The antibody covered a patch of the target, a RelE/ParE family toxin from Streptomycetaceae, made of a largely hydrophobic sheet with a few polar side chains, a neighboring loop and one face of a helix. Every structure and effect described here came from a predictive model, and real binding may differ.

Target sequence: MYALKYDATIAAVWDSLPPSVSARLSDVLASACTDPFTVTVPYGEDDGIMRMLVLDEVLVVIYLGHQTKTLHIYQIDYLG

Starting antibody Fv: VH: QVQLQESGPGLVKPSETLSLTCTVSGYSITSGYFWNWIRQPFGKGLEWMGYILFNGYTGFNPSLKNRVTISRDTSKNQFSLKLSSVTAADTAVYYCARETITRAMDYWGQGTTVTVSS VL: DIQMTQSPSSLSASVGDRVTITCRASQDIYNNLNWYQQKPGKAPKLLIYYADSLESGVPSRFSGSGSGTDYTFTISSLQPEDIATYFCQQSFLRPGTFGGGTKLEIK

Numbering runs sequentially along each chain, and VH or VL marks the antibody's residues. At the start, VH lay across the sheet and the loop around target Tyr43, while VL met the helix and reached target Asp77. Each step mutated the template, the best design so far, and mutations were carried forward only if they improved on it.

## Step 1: VH 103 and VL 92

With VH Arg103Tyr and VL Phe92Asn, predicted affinity fell sharply. The arginine had rested against target Gln75 and hydrogen-bonded to the backbone of Ile76, while the phenylalanine covered target Thr9, Ala12 and Val13. The mutant could not be placed reliably, so losing that bond and hydrophobic cover is only a possible explanation.

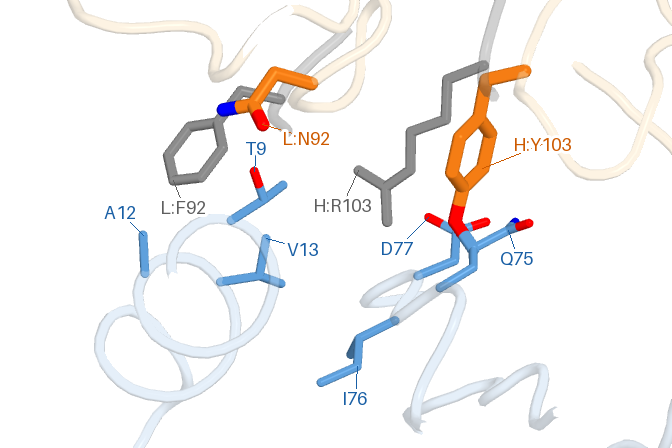
VH Arg103Tyr and VL Phe92Asn, with old side chains gray and new ones orange, near target Thr9, Val13, Gln75 and Ile76 in blue. Throughout, dashed lines are the polar contacts of just the one model drawn; only those that persist from model to model count as bonds in the text.

## Step 2: VH 33 and 101

VH Tyr33Arg with VH Ile101Gly was strongly disfavored by the calculation, and no dependable complex emerged. The tyrosine's backbone had bonded to target Tyr43, and the isoleucine had nestled against target Met50, Val61 and Tyr74. Glycine has no side chain to fill that space.

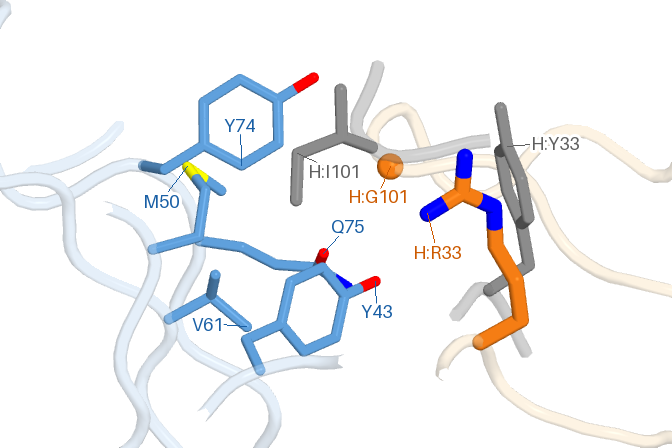
VH Tyr33Arg and Ile101Gly beside target Tyr43, Met50, Val61 and Tyr74.

## Step 3: VH 31 and VL 94

VH Ser31Met plus VL Arg94Thr underperformed in silico. The serine had only grazed target Gly44 and Glu45, but the arginine had formed a salt bridge with target Asp77. The new geometry was uncertain, though neutral threonine cannot preserve a charge pair.

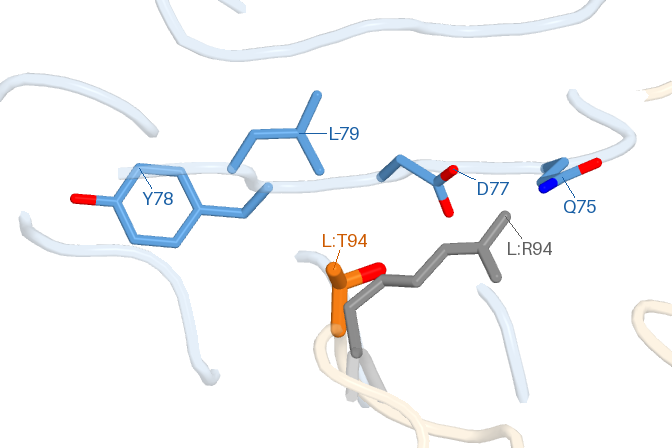
VL Arg94Thr near target Asp77 and Leu79.

## Step 4: VH 101 and 105

Predicted affinity fell with VH Ile101Pro and VH Met105Leu. Proline kept target Tyr74 but lost Met50 and Val61, probably leaving that hydrophobic patch underfilled. VH 105 made no lasting target contact before or after.

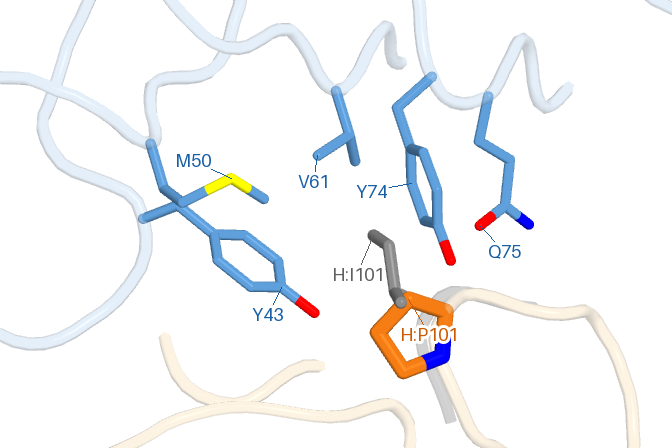
VH Ile101Pro with target Met50, Val61 and Tyr74.

## Step 5: VH 32 and 53

VH Gly32Thr and VH Leu53Gln together underperformed badly in silico, leaving the binding arrangement unresolved. The glycine had skimmed target Tyr43 and Gly44, and the leucine had leaned on target Met52. Threonine may have strained its loop, and polar glutamine may have suited the methionine poorly.

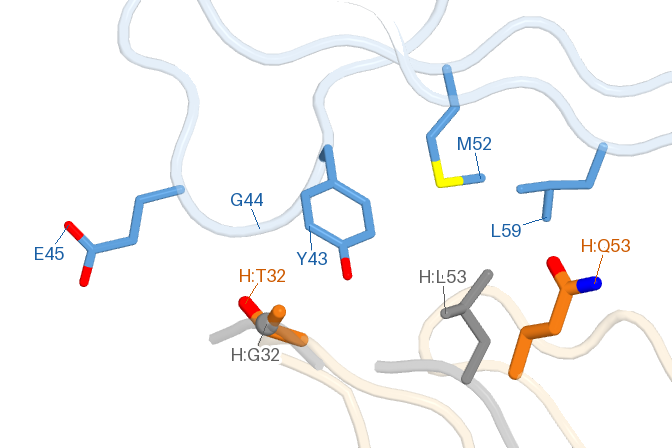
VH Gly32Thr and Leu53Gln near target Tyr43, Gly44 and Met52.

## Step 6: VH 103 and VL 93

The calculation strongly disfavored VH Arg103Tyr with VL Leu93Ile. The original residues had touched target Gln75 and Ile76, and target Val13, respectively; the new contacts were unclear. Both designs containing VH Tyr103 fared poorly, which cast suspicion on it without isolating it.

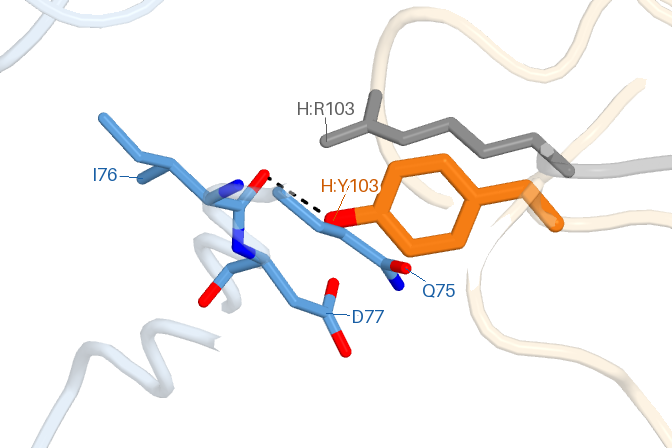
VH Arg103Tyr beside target Gln75, Ile76 and Asp77.

## Step 7: VH 57 and VL 94

After VH Tyr57Ile and VL Arg94Tyr, predicted affinity fell steeply. The pair removed a ring lying against target Val54 and the charge facing target Asp77. Either loss could have mattered, and there was no trustworthy structure to inspect.

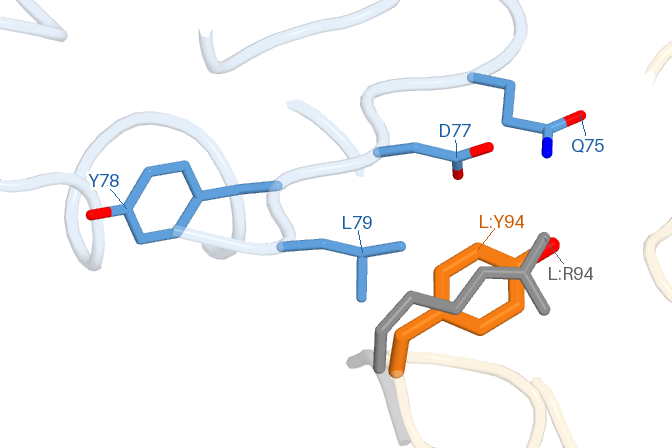
VL Arg94Tyr near target Asp77 and Leu79.

## Step 8: VH 53 and 57

VH Leu53Met with VH Tyr57His was disfavored by the calculation. Methionine kept target Met52 and added Leu59, but histidine left target Val54 and only brushed Leu59. VH Tyr51 also stopped packing against target Asp77. These losses apparently outweighed the methionine's extra reach.

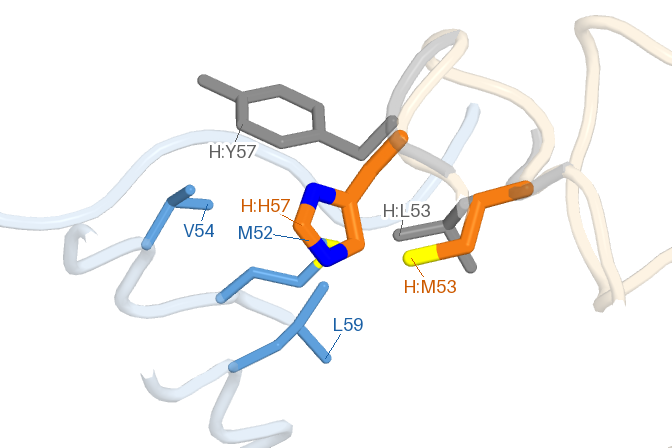
VH Leu53Met and Tyr57His with target Met52, Val54 and Leu59.

## Step 9: VH 51 and 53

VH Tyr51Gln plus VH Leu53Gln greatly underperformed in silico. The tyrosine had hydrogen-bonded to target Asp77 and lain against Leu79, while the leucine met target Met52. No reliable placement was found, but flexible amides were plausibly poor substitutes for this hydrophobic surface.

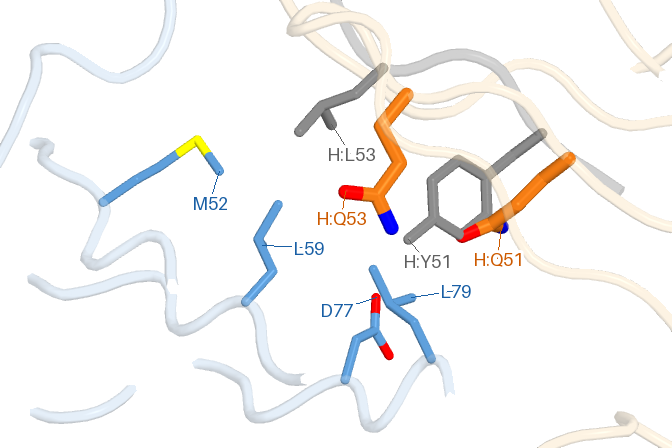
VH Tyr51Gln and Leu53Gln near target Met52, Asp77 and Leu79.

## Step 10: VH 55 and VL 30

VH Asn55Thr and VL Tyr30Asn brought a large fall in predicted affinity. VH Asn55 had scarcely reached target Met52, whereas the tyrosine had covered target Thr9 and Ala12. A small amide would offer the helix less surface, although the mutant's contacts remained uncertain.

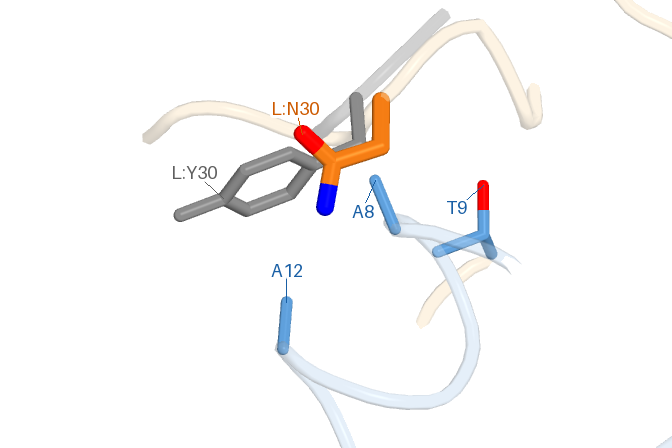
VL Tyr30Asn beside target Ala8, Thr9 and Ala12.

## Step 11: VH 32 and VL 30

VH Gly32Asp with VL Tyr30Arg was heavily disfavored by the calculation. Charged residues replaced both the glycine near target Tyr43 and the ring on the helix. Crowding or lost packing could explain this, but no convincing complex was available to check.

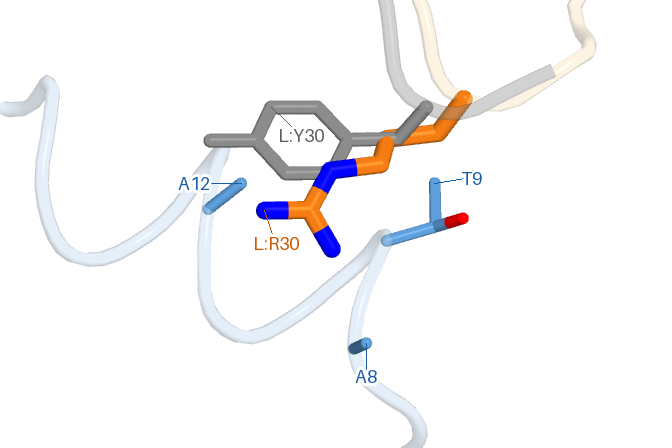
VL Tyr30Arg with target Ala8, Thr9 and Ala12.

## Step 12: VH 34 and VL 94

The combination of VH Phe34Tyr and VL Arg94Tyr underperformed in silico. Where phenylalanine had pressed on target Gln75, VH Tyr34 hydrogen-bonded to target Gln75 and Asp77. VL Tyr94 still touched that aspartate, without a salt bridge. VH Tyr33 lost its bond to target Tyr43, and VH Tyr51 and VH Ile101 lost packing against target Asp77 and Val61, respectively. The new bonds seemingly did not repay these costs.

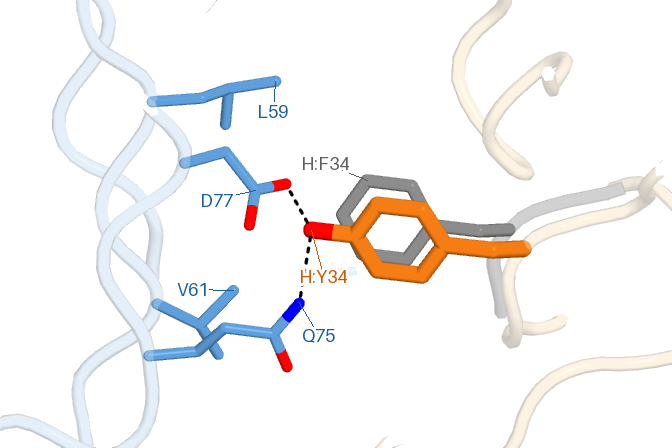
VH Phe34Tyr near target Gln75 and Asp77.

## Step 13: VH 54 and 60

With VH Phe54His and VH Phe60Leu, predicted affinity rose, and this design became the template. Histidine gave up target Met52 but stayed against Tyr43 and Gly44, adding a hydrogen bond to the glycine's backbone. A polar ring can both cover a loop and satisfy its exposed backbone, which may explain the gain, though neither mutation was tested alone.

VH 60, previously without a stable contact, now grazed target Leu79, which VH Tyr51 released. VH Ile101 gained target Tyr43.

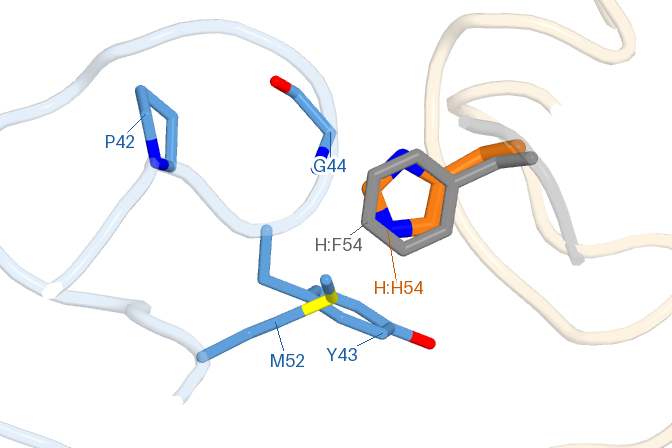
VH Phe54His beside target Tyr43, Gly44 and Met52.

## Step 14: VH 51 and 54

VH Tyr51Met plus VH His54Arg underperformed the new template by a wide margin in silico. Methionine lost the hydrogen bond to target Asp77 and made only glancing contacts. Arginine stayed on the target loop, bonding to the backbone of Tyr43 instead of Gly44. VH Leu53 gained target Tyr43, but VH Ile101 lost both it and target Val61, suggesting that the disruption spread.

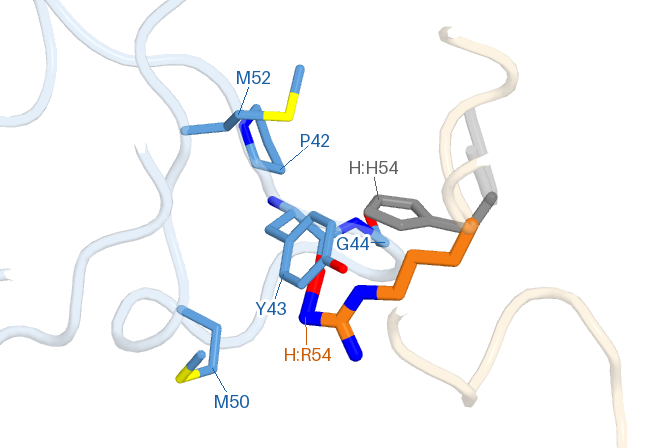
VH His54Arg near target Pro42, Tyr43 and Gly44.

## Step 15: VH 101 and 103

The calculation disfavored VH Ile101Thr with VH Arg103Asn. Threonine retained target Tyr43 and Tyr74 but lost Val61. Asparagine hardly reached target Gln75, forfeiting the arginine's bond to Ile76 and the salt bridge it made with Asp77 in this template. Both replacements were probably too short, and a new contact between VH Leu53 and target Leu59 did not compensate.

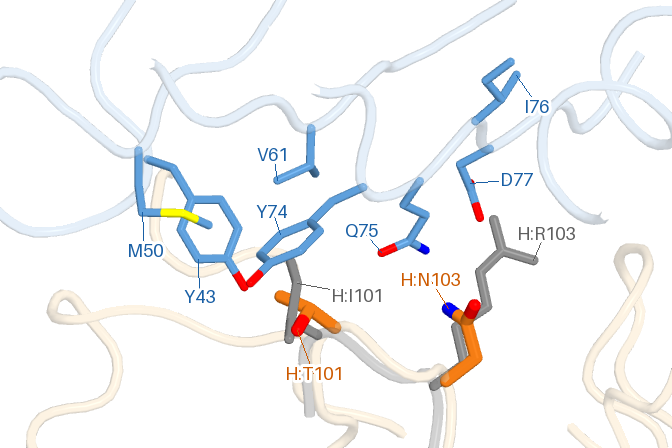
VH Ile101Thr and Arg103Asn with target Val61, Tyr74, Gln75 and Asp77.

## Step 16: VH 33 and 102

VH Tyr33Ala with VH Thr102Gly outperformed the template in silico, and both mutations were kept. Alanine preserved the backbone hydrogen bond to target Tyr43, which needed no ring, and VH 102 still had no persistent target contact. The gains appeared elsewhere: VH Phe34 reached target Tyr43 and Val61, and VH Leu53 reached target Leu59. Trimming one or both side chains may have let these residues settle closer.

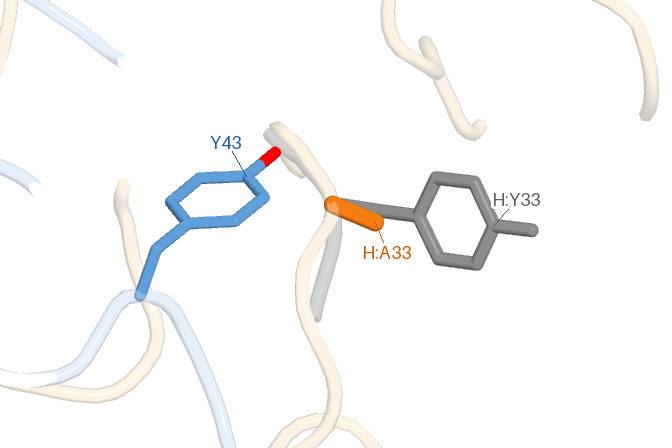
VH Tyr33Ala beside target Tyr43.

## The resulting design

The best design came from step 16 and carried VH Tyr33Ala, Phe54His, Phe60Leu and Thr102Gly, with VL unchanged. It far outperformed the starting antibody in silico, and its interface was predicted with confidence.

Final sequence: VH: QVQLQESGPGLVKPSETLSLTCTVSGYSITSGAFWNWIRQPFGKGLEWMGYILHNGYTGLNPSLKNRVTISRDTSKNQFSLKLSSVTAADTAVYYCARETIGRAMDYWGQGTTVTVSS VL: DIQMTQSPSSLSASVGDRVTITCRASQDIYNNLNWYQQKPGKAPKLLIYYADSLESGVPSRFSGSGSGTDYTFTISSLQPEDIATYFCQQSFLRPGTFGGGTKLEIK

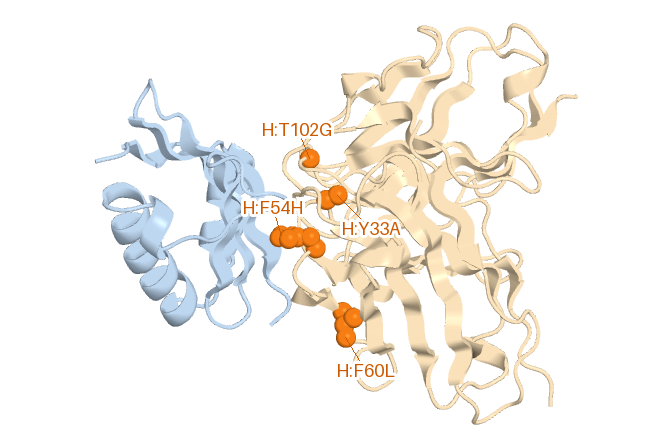
The final complex, with the target pale blue, the antibody pale orange and side chains that differ from the start as orange spheres.

On the target's sheet, the predictions favored hydrophobic side chains with enough reach: VH Phe34 and VH Ile101 against target Val61 and nearby Tyr43, VH Leu53 against target Met52 and Leu59, and VH Tyr57 against target Val54. On the helix, they favored keeping the rings of VL Tyr30 and VL Phe92.

The preferred polar partners were VL Arg94 and the VH Tyr51 hydroxyl for target Asp77, the long VH Arg103 beside target Gln75, and VH His54 for the backbone of target Gly44. Small residues sufficed at VH 33 and 102.

Because mutations came in pairs, these assignments remain inferences. Overall, the calculation argued against removing the positive charges near target Asp77, shrinking VH Ile101, enlarging VH Gly32, or putting polar side chains in place of the hydrophobic cover at VH 53 and on the helix.